The target was the UPF0235 protein CMN55_05465 from Sneathiella, or possibly one domain of it. The site, approached here by a nanobody (VHH), took in several strands, a short helical turn and the loops around them.

Target sequence: MTLPVRRGAAGAFLDIRLTPGAAQNRIEEIFMDGDGRVRLKVKVTAIPEKGKANEALVKLLAKSLKCGKGRIEVAAGKLDRNKTVLVLGDPAETEIDIKKWLETV

Starting nanobody: QVQLVETGGGLVQAGGSLRLSCAASGSTFSLYSFGWFRQAPGKEREFVATISGSEGRTYYADSVKGRFTISRDNGKNMVYLQMHSLKPEDTAIYYCAAWPVDLESPEEVKFYWGQGTQVTVSS

Modelled complex:
């Protein structure tokens, strides 16, 4: 199964489907979206207003990856439930680390 | 499209300090995150420090934490890397990079790179 992670120039990209306003904060399963892209489903309790859901996403990912929030940016999809997240670091190491992390979630 | 020009590199003795500058032009500066990366001879390019465009949040590689400080001046469209307590292992070509953040729709994120500036730390 294709993983929702790909190497970038300054780290790795992680493709996310974000569901705001959920009952709990959770990192869920990998799925194939209707557009043929593979995404990681993530739920946050924060409402989809004034960037609150995006901040909650960054916080949840940072906690799960055990890193500072400054390592993680929502690079694209600011107003869309489909997000491109950039995880900063050495590209090859970061891609490998995220692939391993995806096995644990 | 963003154009980046690094300056401030040079030769410095171990324990010394340097300040690198990155001048950004060609786009709205506040819509970008910036970072410094470096590449030593025979090694892959590695992450050094970043500063976000939206909140000014910073992130540092463990190897430079406490010694290097990234900052930005939105009024001058400048990004800086202040380096203290330099070590020979800091010897590298240092690159400034920019990428857009908080794009409204999913799209391919493009990185822009400067030509680099050489930092050489003698023992």
């Amino acid at each position: 199964m294709t993983l929702p992670v790909r190497r970038g120039a300054a780290g790795a990209f992680l493709d996310i489907r974000l569901t705001p306003g959920a009952a709990q904060n959770r990192i869920e399963e990998i799925f194939m979206d209707g557009d043929g892209r593979v995404r990681l489903k993530v739920k946050v309790t924060a409402i989809p207003e004034k960037g609150k859901a995006n901040e909650a996403l960054v916080k949840l990912l940072a906690k799960s990856l055990k890193c500072g929030k400054g390592r993680i940016e929502v690079a694209a999809g600011k107003l869309d439930r489909n997000k491109t997240v950039l995880v900063l670091g050495d590209p090859a190491e970061t891609e490998i680390d995220i692939k391993k992390w995806l096995e644990t979630v | 499209q963003v154009q980046l020009v690094e300056t401030g590199g040079g030769l410095v003795q171990a324990g010394g300090s340097l300040r690198l500058s990155c001048a950004a032009s060609g786009s709205t500066f506040s819509l970008y995150s910036f970072g410094w990366f470096r590449q030593a001879p025979g090694k892959e390019r590695e992450f050094v420090a970043t500063i976000s465009g939206s909140e000014g949040r910073t992130y540092y590689a463990d190897s430079v934490k406490g010694r290097f400080t990234i900052s930005r001046d939105n009024g001058k469209n400048m990004v800086y890397l202040q380096m203290h307590s330099l070590k020979p292992e800091d010897t590298a070509i240092y690159y400034c990079a920019a990428w857009p953040v908080d794009l409204e729709s999913p799209e391919e994120v493009k990185f822009y790179w400067g030509q680099g500036t050489q930092v050489t730390v003698s023992s």

All structures were modelled, and every verdict on binding is a prediction drawn from the modelled interface, with nothing measured. Residues are numbered sequentially along each chain, without an antibody numbering scheme.

In the starting model, the nanobody's CDR2 lay against target Lys69, Gly70 and Arg71. Binder Ser33 and Trp99 hydrogen-bonded to target Glu73, while CDR3 ran along target Ala75 to Lys78 and covered Ala9, Ala10 and Phe13. Each variant was built on and compared with the template, meaning the best design so far. Changes always refer to the binder.

Ser33Tyr in CDR1, together with Ser52His in CDR2, gave a much poorer predicted binder. Ser33 had hydrogen-bonded to target Glu73, which Ser52 only grazed. The variant could not be placed reliably on the target. Two rings may have crowded that glutamate, but the pair did not show how much each mattered.

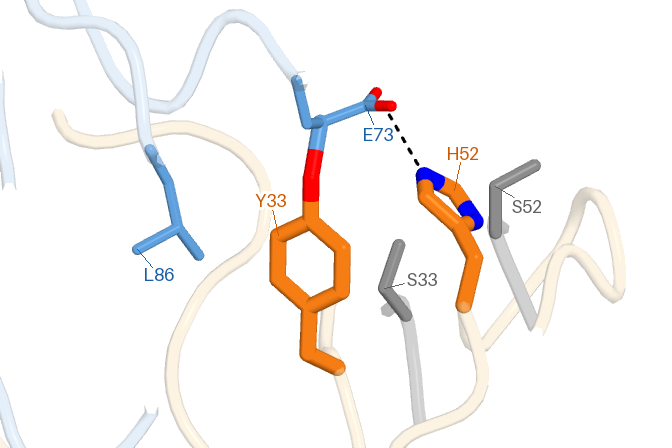
Ser33Tyr and Ser52His near target Glu73 and Leu86, with old side chains gray, new ones orange and target residues blue. Throughout, dashed lines are the polar contacts of just the one model drawn; the description keeps to bonds found in a majority of the models.

Tyr59Pro in CDR2 with Ser105Gly in CDR3 was predicted to impair binding. Tyr59 had rested on target Gly70 and Arg71, while Ser105 made only marginal contact with target Ala76. No dependable complex emerged. Proline removes the aromatic face and restricts the backbone, a plausible cost, though the glycine could have contributed.

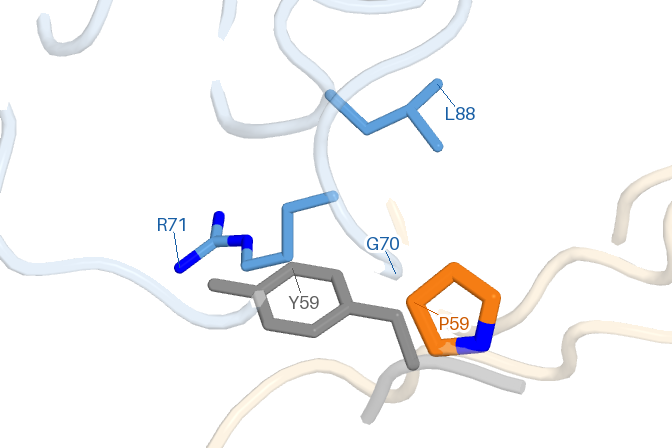
Tyr59Pro beside target Gly70, Arg71 and Leu88.

For Tyr59Gln alone, the predicted effect was negative. The binding position was again uncertain, leaving no new contacts to read. Glutamine can form hydrogen bonds but lacks a broad ring, which suggests that tyrosine's packing against target Gly70 and Arg71 mattered.

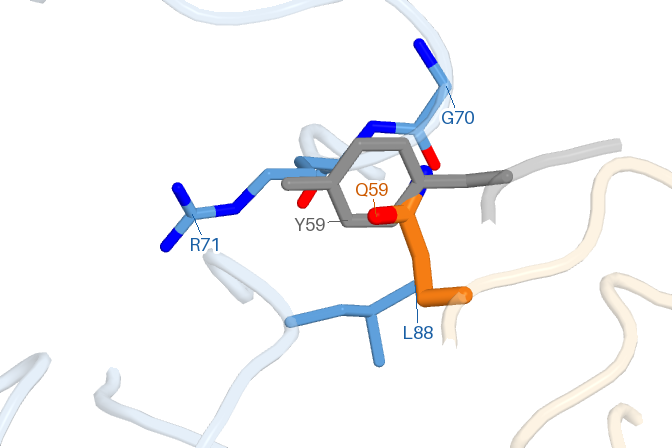
Tyr59Gln with target Gly70, Arg71 and Leu88.

Ser33Gly was computed to be unfavorable. It removed the hydroxyl available to bond with target Glu73, and the model settled on no trustworthy arrangement. Since glycine cannot crowd anything, the missing hydrogen bond or a looser CDR1 was the likelier cause.

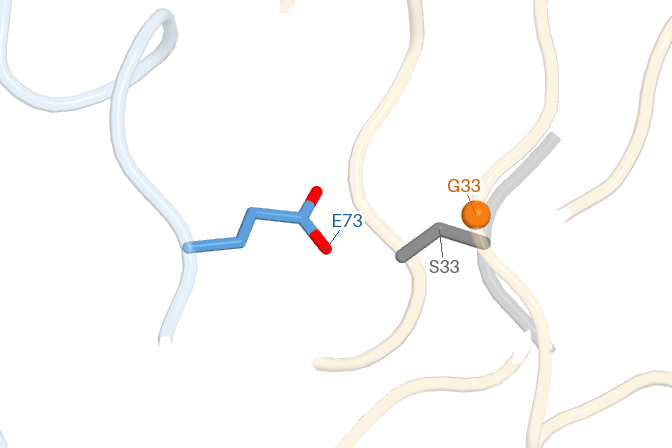
Ser33Gly next to target Glu73.

Asp102Gly in CDR3 produced a better predicted binder. The aspartate had leaned on target Lys78, whereas the glycine formed backbone-to-backbone hydrogen bonds with target Val74 and Ala75. Glycine's small size and conformational freedom probably let the loop approach the strand closely enough to pair with it. This variant became the template.

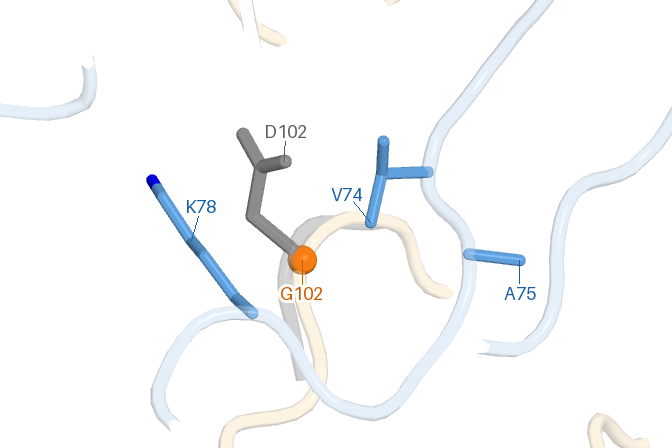
Asp102Gly with target Val74, Ala75 and Lys78.

Arg57Tyr in CDR2 was predicted to improve binding. Both residues lay against target Lys69 and Gly70, but arginine had put a positive charge near the lysine's own. Tyrosine likely relieved that repulsion while preserving the packing. The change was carried forward, although binder Phe111 lost touch with target Phe13.

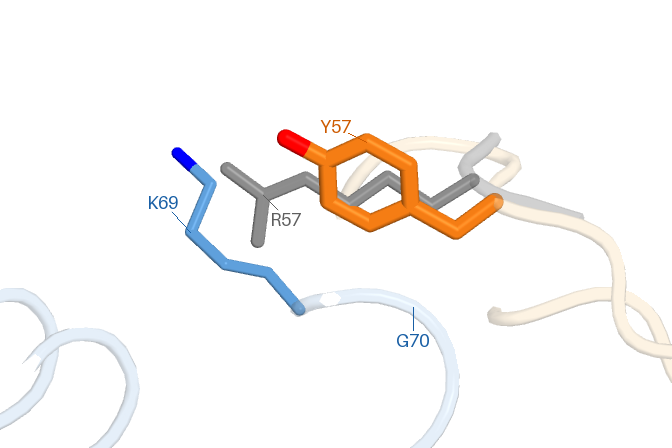
Arg57Tyr against target Lys69 and Gly70.

Combining Tyr59Ile with Phe111Asn in CDR3 had a negative predicted effect. Isoleucine still met target Arg71 and Leu88, but lost tyrosine's hydrogen bond to Arg71 and its reach to Gly89. Asparagine kept target Ala9 and gave up Ala10. Elsewhere, binder Val101 gained contact with target Glu73, and binder Thr50 parted from target Leu88. Both changes replaced a ring with something that covered less surface, so either could have been responsible.

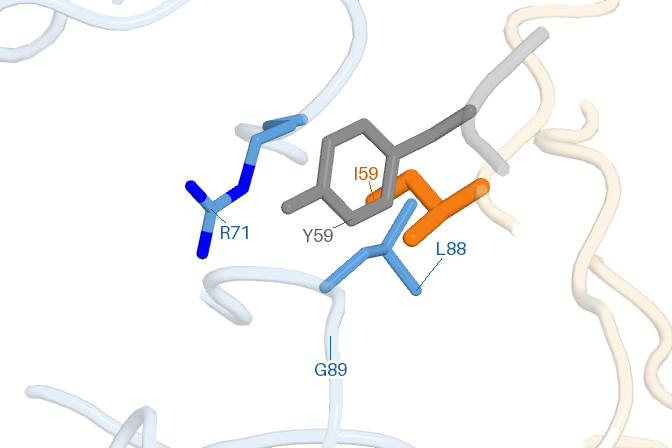
Tyr59Ile among target Arg71, Leu88 and Gly89.

Ser52Gln with Pro100Glu in CDR3 was computed to be favorable. Where serine had hardly reached target Glu73, glutamine packed against it and hydrogen-bonded to the backbone of target Lys69, Gly70 and Ile72. Its longer, amide-tipped side chain seemed well suited to that turn. Position 100 only brushed target Ala75 before and after. Binder Phe111 regained target Phe13, while binder Trp113 left target Ala9. The contacts pointed toward the glutamine, but the changes came as a pair, and both entered the template.

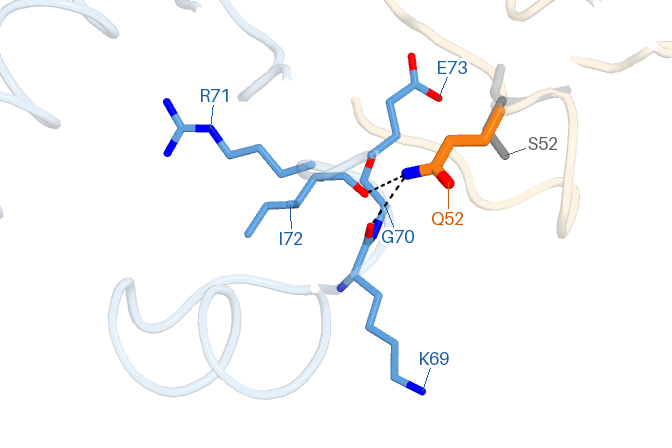
Ser52Gln beside the target stretch from Lys69 to Glu73.

Glu104Pro in CDR3 left predicted binding essentially unchanged. Proline, like glutamate, made backbone hydrogen bonds with target Lys78 and Leu79 and rested on Leu79. The acidic side chain apparently added little, and the template kept Glu104.

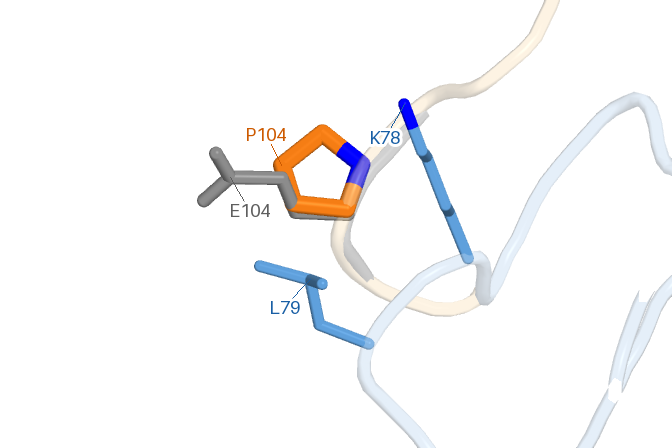
Glu104Pro by target Lys78 and Leu79.

The reversion Gln52Ser made a poorer predicted binder. The hydrogen bonds to the backbone of target Lys69, Gly70 and Ile72 disappeared, contact with Glu73 dwindled, and binder Tyr57 came away from target Lys69. Because Glu100 stayed in place, this isolated a contribution from Gln52, presumably through a reach that serine lacks.

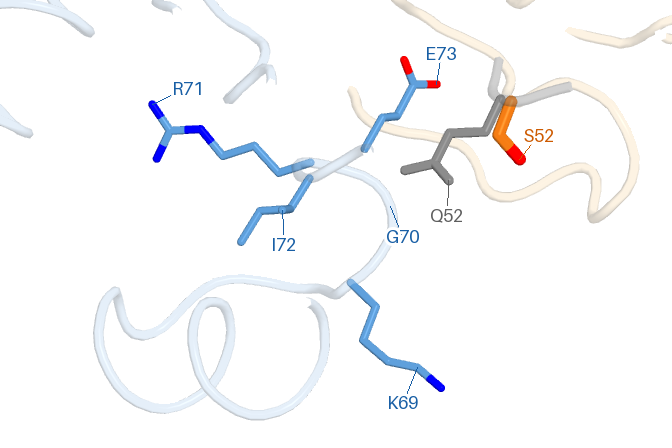
Gln52Ser with target Lys69, Gly70, Arg71, Ile72 and Glu73.

With Trp99Lys in CDR3, the predicted effect was strongly negative. Tryptophan had covered target Ala10, Leu86 and Leu88 while hydrogen-bonding to Glu73. The lysine variant had no reliable docked position. Lysine might in principle pair with the glutamate, but a thin, charged chain was probably a poor substitute for an indole over that nonpolar patch.

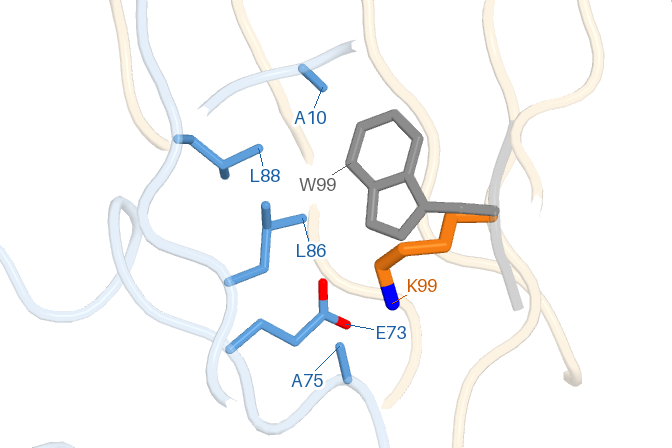
Trp99Lys amid target Ala10, Glu73, Ala75, Leu86 and Leu88.

Leu103Tyr in CDR3 was predicted to impair binding. Leucine had sat on target Ala76, with its backbone bonded to Ala75, Gly77 and Lys78. Tyrosine lay on target Lys78 and Leu79 without those bonds, and binder Glu104 lost its own hold on the same residues. New contacts appeared, from binder Val101 to target Ala75 and binder Pro106 to target Ala76, along with a salt bridge from binder Glu107 to target Arg37. The loop seemed to have rearranged, gaining too little to replace its backbone pairing.

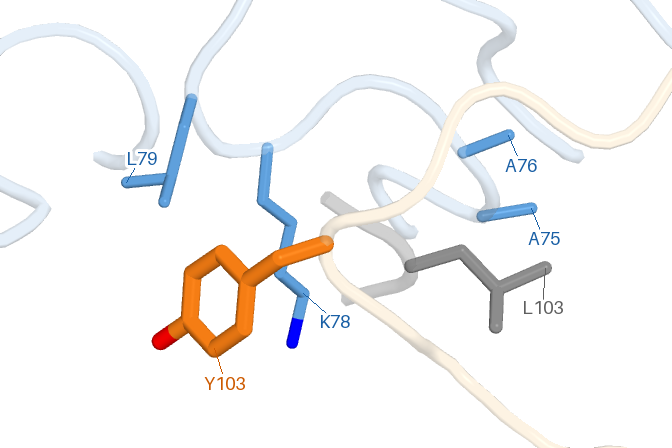
Leu103Tyr near target Ala75, Ala76, Lys78 and Leu79.

Tyr57Trp plus Leu103Ile was computed to be unfavorable. Tryptophan still lay on target Lys69 and Gly70, and isoleucine kept leucine's backbone bonds and its contact with target Ala76. The contacts did not explain the decline, and neither change could be singled out.

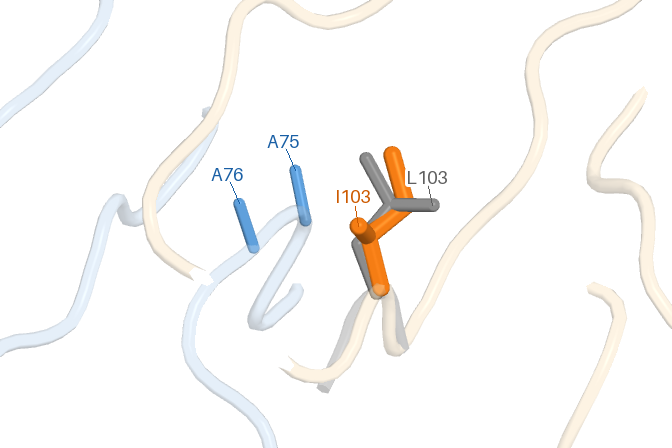
Leu103Ile alongside target Ala75 and Ala76.

Glu104Pro, this time with Pro106Gly in CDR3, had a positive predicted effect. Position 104 gave up its bonds to target Lys78 and Leu79 and only skimmed Ala76 and Gly77. Pro106 had packed against target Gly77, Asp80 and Asn82, whereas glycine just brushed Arg37. Between them, binder Ser105 exchanged a backbone bond to target Gly77 for packing on Asp80 and a hydrogen bond to the Asn82 backbone. Binder Leu103 lost its bond to target Lys78, and binder Val109 left target Ala75.

Glu104Pro alone had been neutral on the same template, so the gain appeared to need Gly106, either by itself or with the proline. Moving the rigid point of the loop may have seated Ser105 better, though the many lost contacts made that uncertain. Both changes were kept.

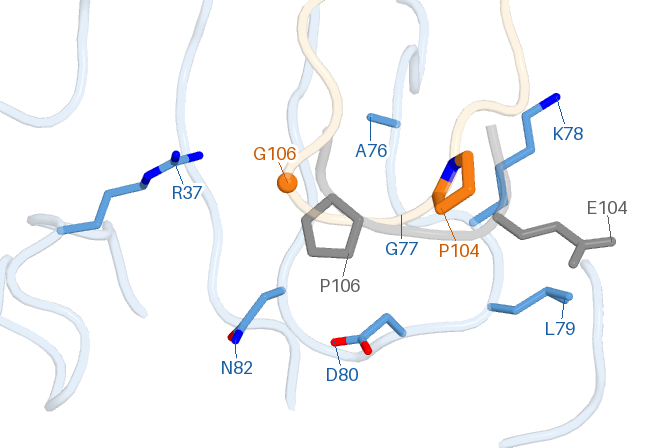
Glu104Pro and Pro106Gly with target Arg37, Ala76 to Asp80, and Asn82.

Thr50Ile in CDR2 yielded a poorer predicted binder. Both side chains touched target Leu88, but with isoleucine, binder framework residue Phe47 no longer packed against target Asp90. The extra bulk may have nudged this edge of the interface apart, despite offering a nonpolar partner to the leucine.

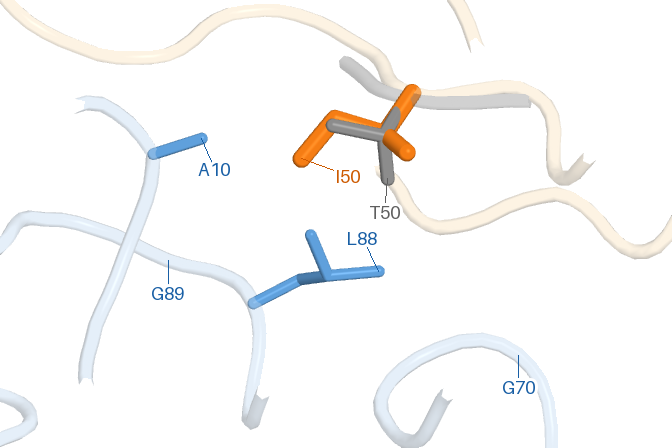
Thr50Ile near target Ala10, Gly70, Leu88 and Gly89.

Tyr59Gln together with Ser105Arg was predicted to impair binding severely. Glutamine touched target Arg71 and bonded to the Gly70 backbone, but lacked tyrosine's hydrogen bond to Arg71 and its packing on Gly70 and Leu88. Arginine traded serine's contacts with target Asp80 and Asn82 for a backbone bond to Gly77. Hydrogen bonds from binder Phe47 to target Asp90 and from binder Gln52 to target Lys69 also vanished. Tyr59Gln had been unfavorable alone on an earlier template, so it probably explained part of the loss.

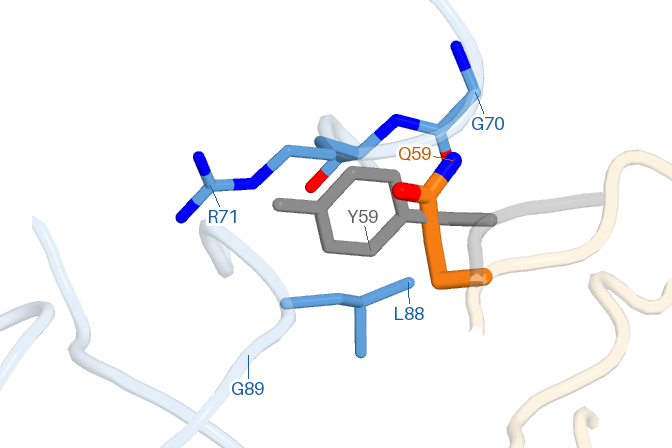
Tyr59Gln facing target Gly70, Arg71, Leu88 and Gly89.

Ser33Tyr on its own was computed to be highly unfavorable. The ring pressed on target Glu73 without serine's hydrogen bond. Binder Phe47 also lost its hold on target Asp90, and binder Gln52 its bond to target Lys69, suggesting that the bulk disturbed the wider fit. Together with the glycine result, this argued for a small hydrogen-bonding side chain here.

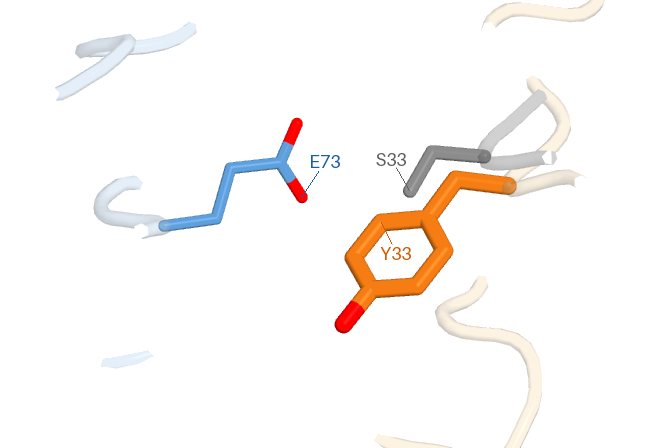
Ser33Tyr against target Glu73.

For Pro104Tyr with Ser105Arg, the predicted effect was negative. Tyrosine made only glancing contact with target Ala76, Gly77 and Lys78, little more than proline had. Arginine kept the packing on target Asp80 and added a salt bridge to it, but lost serine's bond to the Asn82 backbone. Losing that bond or proline's rigidity may have outweighed the new charge pair, and the template stood.

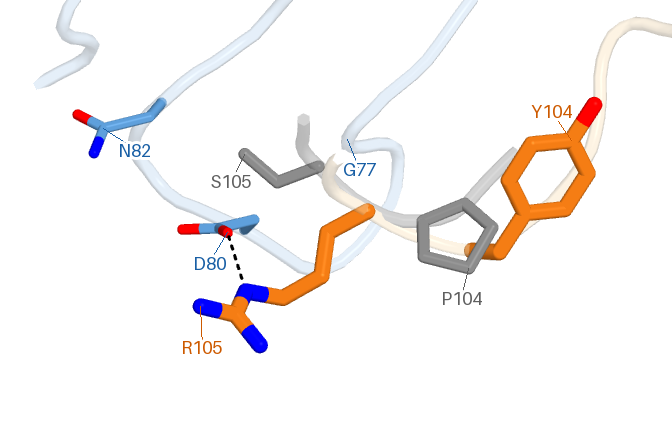
Pro104Tyr and Ser105Arg with target Gly77, Asp80 and Asn82.

The best design overall carried Ser52Gln, Arg57Tyr, Pro100Glu, Asp102Gly, Glu104Pro and Pro106Gly. It was a far better predicted binder than the starting nanobody, and its interface was modelled with confidence.

Final sequence: QVQLVETGGGLVQAGGSLRLSCAASGSTFSLYSFGWFRQAPGKEREFVATIQGSEGYTYYADSVKGRFTISRDNGKNMVYLQMHSLKPEDTAIYYCAAWEVGLPSGEEVKFYWGQGTQVTVSS

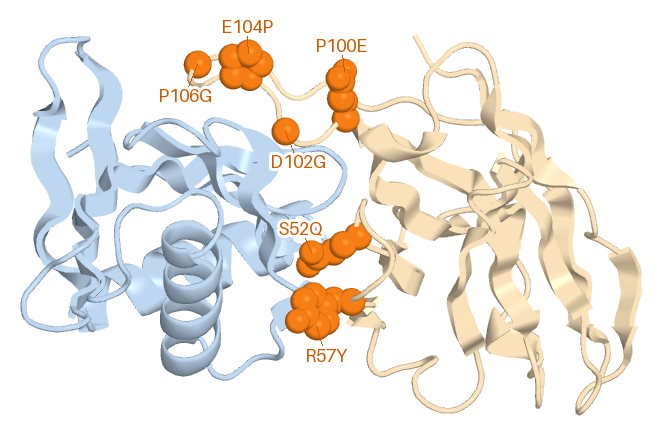
The whole final complex, with the target pale blue, the binder pale orange and side chains that differ from the start as orange spheres.

Around target Glu73, the predictions favored a small hydroxyl at binder position 33 and a tryptophan at 99 that also covered target Ala10, Leu86 and Leu88. At the target's Lys69 to Ile72 turn, they favored a glutamine at 52 long enough to reach the backbone, with tyrosines at 57 and 59 supplying both packing and hydrogen bonds. Along target Ala75 to Gly77, they favored backbone pairing through binder Gly102 and Leu103, followed by Pro104, Ser105 and Gly106, with the serine meeting target Asp80 and Asn82. Binder Phe111 covered target Gly8 to Ala10 and Phe13, though it was never tested alone, and Glu100 had no demonstrated role.

The predictions argued against positive charge beside target Lys69, bulkier residues at binder positions 33, 50 and 103, glycine at 33, and giving up the rings at 59 or 99. Variants that gained a salt bridge while losing hydrogen bonds to the target backbone also came out as poorer predicted binders.